A nanobody against a Pedobacter helix-turn-helix domain protein

The starting design is a 119-residue nanobody that the model cannot place with confidence on its target, a helix-turn-helix domain protein from Pedobacter. All structures and binding changes here are computed predictions, not observations.

Target: MNDSTGKKIKMLRRQKKWAQKDMAGMLDISVPAYSKIECEITDINITRLIQVADVLGVEPCTLLPGHNGDDLLKEENKKLKEKLQYVEKEMMNLQAKLIGMYEAR

Starting nanobody: QVKLEESGGGLVQAGRSLRLSCAASEHTFSNYNMGWFRQAPGKERESVAVILWRRGRTSYADSVKGRFTISRDNAKKTLYLQMNSLKPEDTAVYYCAAWNYGYGLSESWGQGTQVTVSS

Residues are numbered sequentially along each chain, not by an antibody scheme. Every change is made in the nanobody, on the best design so far, called the template.

1. What does S59A/G104Y/E107Q do to the starting design? It is expected to help greatly, and becomes the template. The nanobody now has a defined position. In CDR2, A59 rests against target M26. In CDR3, Q107 lies along target K16 and hydrogen-bonds to its backbone and to target W18, while Y104 finds no lasting partner. A small nonpolar group suits methionine, and an amide can donate hydrogen bonds as glutamate cannot, but no one change can claim the gain.

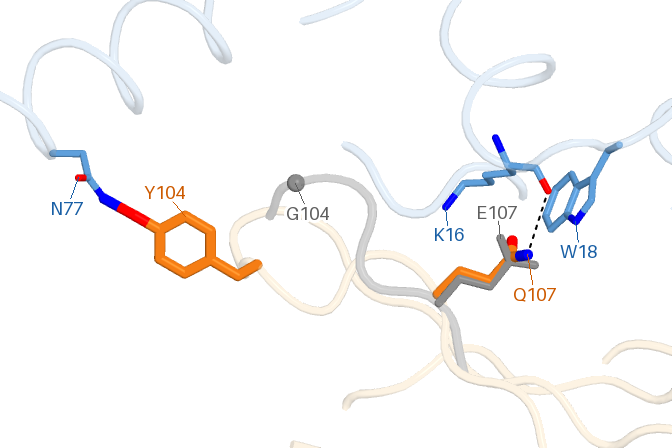
E107Q and G104Y near target K16, W18 and N77, with old side chains gray, new ones orange and target residues blue. These views use one predicted model apiece and draw its polar contacts as dashes; the text counts only contacts that most of the models share.

2. How does N33K/Y101F/S106V fare? It is expected to hurt badly, leaving the nanobody's position uncertain. In the template, CDR1's N33 hydrogen-bonds to the backbone of target D54. CDR3's Y101 pairs backbones with target G57, lies over G57 to E59 and hydrogen-bonds to E59, whereas S106 only grazes target Q15 and K16. Lysine's length or phenylalanine's missing hydroxyl could each be responsible.

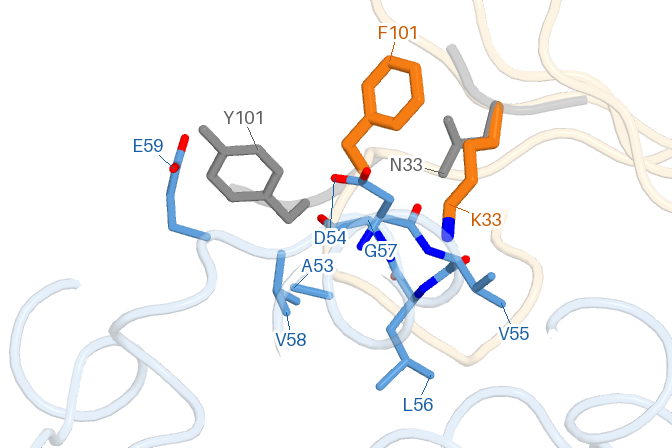
Y101F and N33K with target residues A53 to E59.

3. What follows from R54L/R55Y/R57E in CDR2? A large loss is expected, and no reliable placement emerges. The template's R54 forms a salt bridge with target E59, R55 forms another with target D54, and R57 hydrogen-bonds to the backbone of target M26. Removing three positive charges and adding a negative one probably suits this acidic surface poorly.

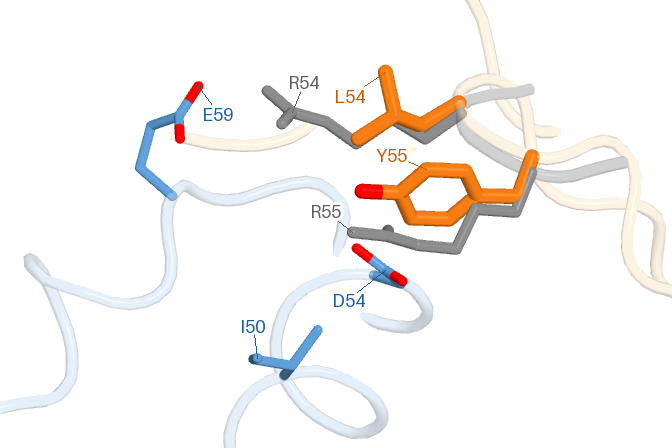
R55Y and R54L with target I50, D54 and E59.

4. Does L52G/Y104H/S106A make a difference? It is expected to hurt severely, with the docking now undefined. The template's L52, in CDR2, sits against target D54 and V55, while Y104 and S106 touch little. Glycine removes that nonpolar cover and may loosen the loop, making it a plausible but unproven cause.

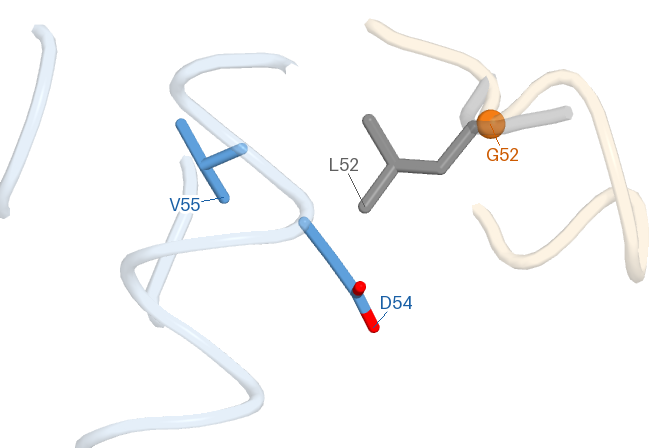
L52G beside target D54 and V55.

5. What about Y101W/G102S in CDR3? This is expected to hurt, though the complex stays defined. W101 keeps the backbone bond to target G57 and the contact with G57 and V58, but loses both tyrosine's packing and its hydrogen bond with target E59. S102 brushes target E76, where glycine had no regular contact. The larger ring seems to cover this loop without replacing tyrosine's polar contribution.

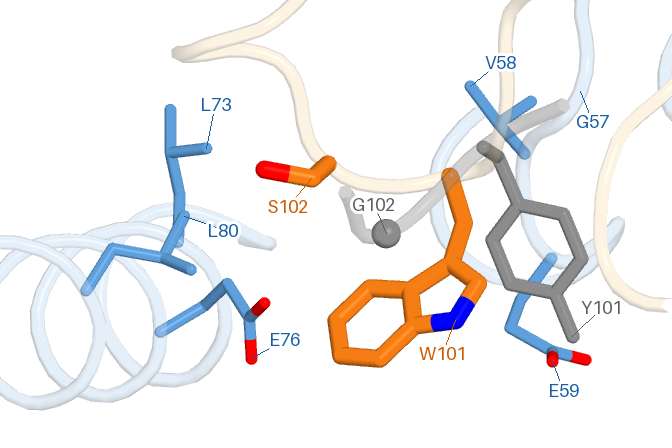
Y101W and G102S with target G57, V58, E59 and E76.

6. Where does Y104N/Q107E lead? It is expected to hurt greatly, and the model no longer settles on a placement. Restoring the original glutamate removes the amide of Q107, which hydrogen-bonds to target W18 and the K16 backbone in the template. That could explain the loss, but the ring at nanobody position 104 disappears too.

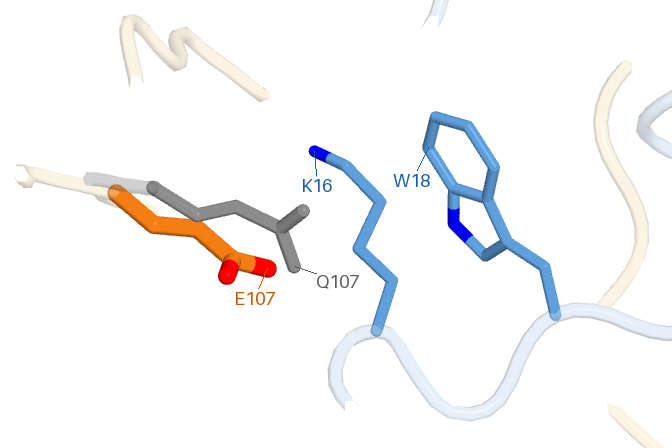
Q107E beside target K16 and W18.

7. What does Y104R do alone? Even by itself it is expected to hurt badly, leaving no dependable docking. The template's Y104 has no persistent target partner, so the contacts do not explain this. Perhaps a ring here supports the shape of CDR3. The result also cautions against blaming only Q107E in the previous trial.

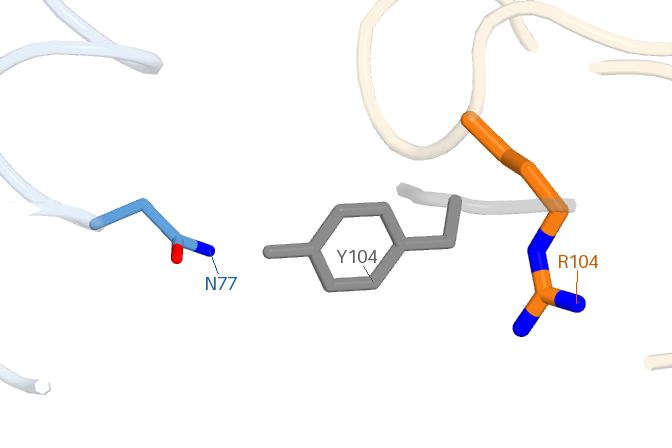
Y104R near target N77.

8. How does the template respond to R54P/Y101I/Y104T? The expected harm is large, and the placement dissolves. Proline cannot make R54's salt bridge with target E59, and isoleucine lacks the flat ring that Y101 lays over target G57 to E59. With the sensitive Y104 also replaced, the causes cannot be separated.

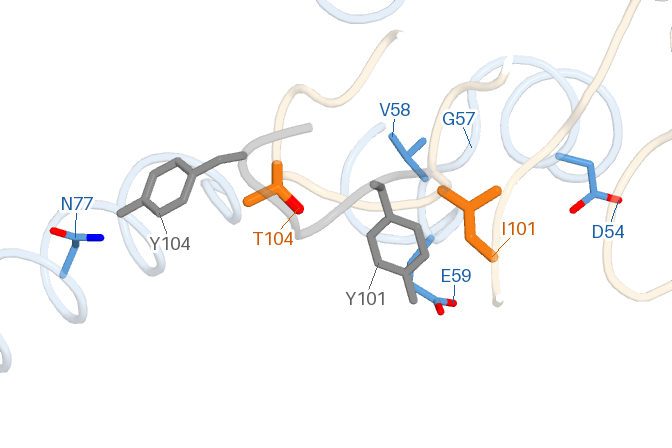
Y101I and Y104T with target G57, V58, E59 and N77.

9. What comes of R55F/W99Y? The pair is expected to hurt heavily, and the model cannot position it reliably. Phenylalanine gives up R55's salt bridge to target D54. In the template, CDR3's W99 leans on target W18 and hydrogen-bonds to the backbone of target V55. Tyrosine is smaller and holds its donor elsewhere, so it may be unable to do both.

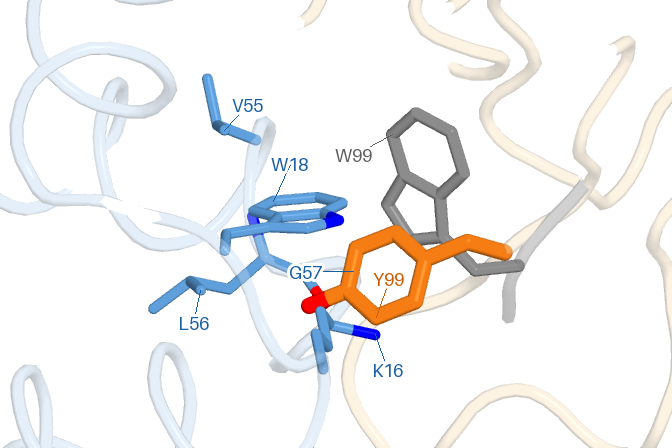
W99Y with target K16, W18 and V55.

10. And N33Y/L52I? Binding is expected to suffer greatly, with no clear arrangement of the chains. Isoleucine keeps the size and nonpolar character that L52 offers target D54 and V55. Tyrosine is much bulkier than N33, which bonds to the target's D54 backbone, so crowding there is the likelier explanation.

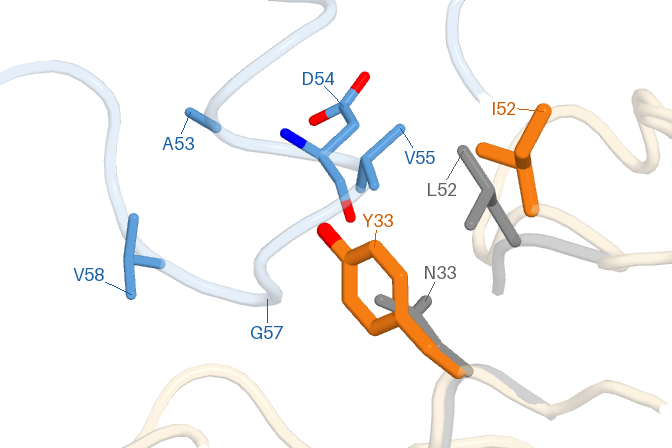
N33Y and L52I with target A53, D54 and V55.

11. What is the effect of R54V/A59L? It is expected to hurt a great deal, again leaving the docking unresolved. Valine removes the charge that R54 pairs with target E59, and leucine may be too large for the spot where A59 meets target M26. Either could suffice.

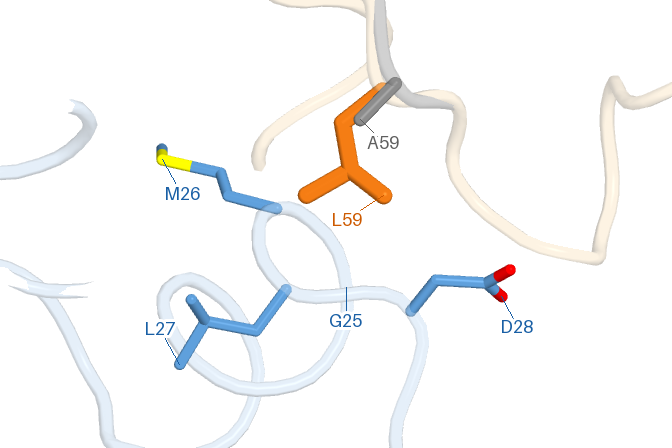
A59L with target G25 to D28.

12. What happens with N100G in CDR3? It is expected to help, and the variant becomes the template. Glycine, like the asparagine before it, only skims target G57, and the nanobody's Y101 actually stops resting against target E59. The contacts do not account for the gain. Glycine's backbone freedom may let the loop settle more comfortably.

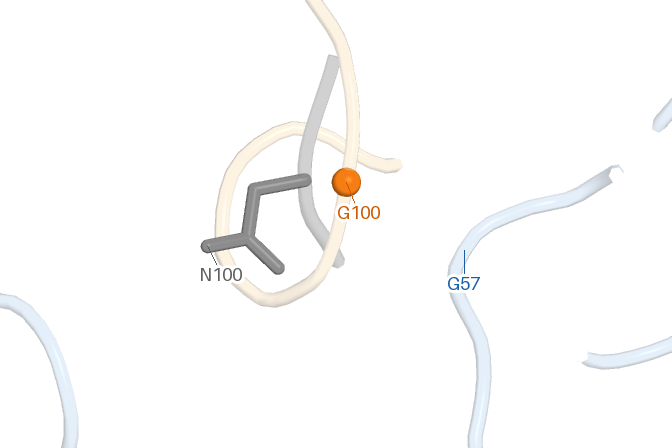
N100G beside target G57.

13. How does L52S/R57H/G100S compare? It is expected to hurt sharply, and confidence in the placement is lost. Serine offers less nonpolar surface than L52 to target D54 and V55, and histidine may fall short of the target M26 backbone that R57 reaches. G100S also removes the newly gained glycine next to target G57.

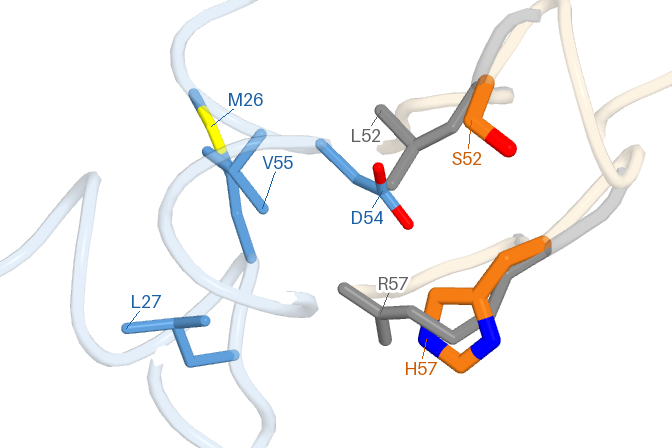
R57H and L52S with target M26, L27, D54 and V55.

14. Does Y103Q in CDR3 matter? It is expected to make little difference, so the template stays. Tyrosine's faint contact with target K16 gives way to equally faint ones with target L73 and K74, and framework R45 loses its hydrogen bond to the target's K17 backbone. Position 103 of the nanobody appears peripheral.

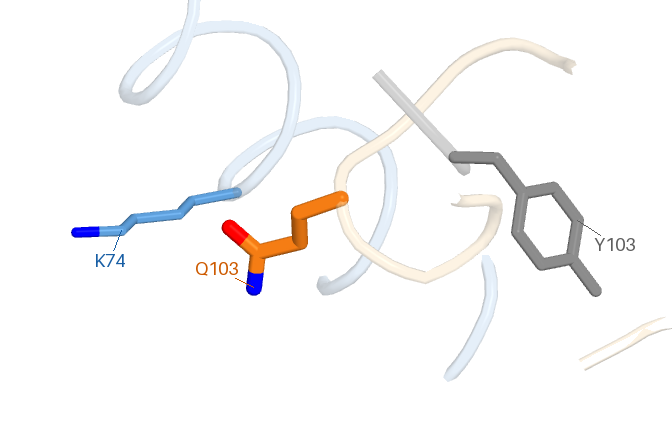
Y103Q near target K74.

15. What does L52I/Y104H bring? Expected binding is about the same, and the template is kept. I52 covers target D54 and V55 as leucine does, which supports suspecting N33Y in trial 10. In this template Y104 lies against target V58, L72 and E76, and histidine maintains none of these contacts. The nanobody's Q107 loses its hydrogen bonds to target K16 and W18, while its D62 is no longer close to the like-charged target D28. That relief may offset the losses.

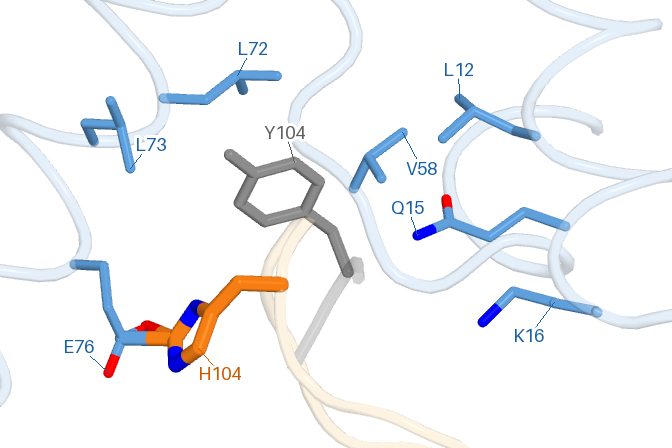
Y104H with target K16, V58, L72 and E76.

16. What results from V50A/G102E? The pair is expected to help, and is carried forward. In CDR2, A50 makes lighter contact with target M26 than valine does. In CDR3, E102 has no stable partner, where glycine grazes target E76. Elsewhere, the nanobody's W99 now reaches target M26, and its N33 gains a hydrogen bond to the target's V55 backbone. The smaller alanine may allow closer seating, though neither change is tested alone.

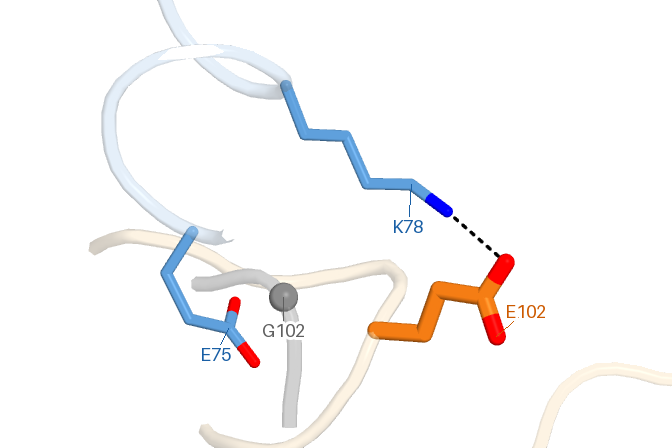
G102E near target E75 and K78.

The best design overall is this one, carrying V50A/S59A/N100G/G102E/G104Y/E107Q. It has a confidently modelled interface and is expected to bind far better than the start.

Final nanobody: QVKLEESGGGLVQAGRSLRLSCAASEHTFSNYNMGWFRQAPGKERESVAAILWRRGRTAYADSVKGRFTISRDNAKKTLYLQMNSLKPEDTAVYYCAAWGYEYYLSQSWGQGTQVTVSS

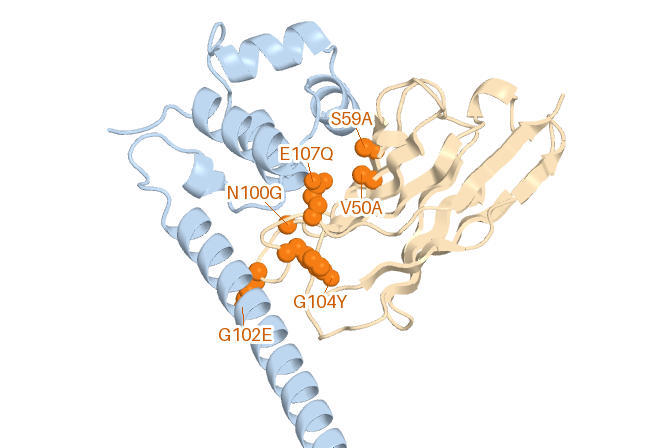
The final complex, with the target pale blue, the nanobody pale orange and side chains that differ from the start as orange spheres.

What, then, does this target want? The predictions favor nonpolar cover for target W18 and M26, supplied by nanobody F37 and W99, with small alanines at 50 and 59 beside the methionine. They favor leucine or isoleucine at nanobody position 52 against target V55, and Y101 over the target's G57 and V58 loop. The nanobody's L105 adds contact with target E76.

Around that core, the predictions favor positive charges: nanobody R54, R55 and K65 meet target E59, D54 and D28 respectively. The target's backbone takes hydrogen bonds from nanobody N33, R57, W99, Y101 and Q107, so side-chain reach and a well-placed donor seem to matter. Glycine is preferred to asparagine at nanobody position 100.

In the nanobody, the predictions argue against arginine at 104, where tyrosine serves and histidine can be tolerated. Less certainly, because these changes come in groups, they argue against removing the CDR2 arginines, adding bulk at 33 or 59, shrinking 52, replacing W99 or Y101, and returning glutamate to 107.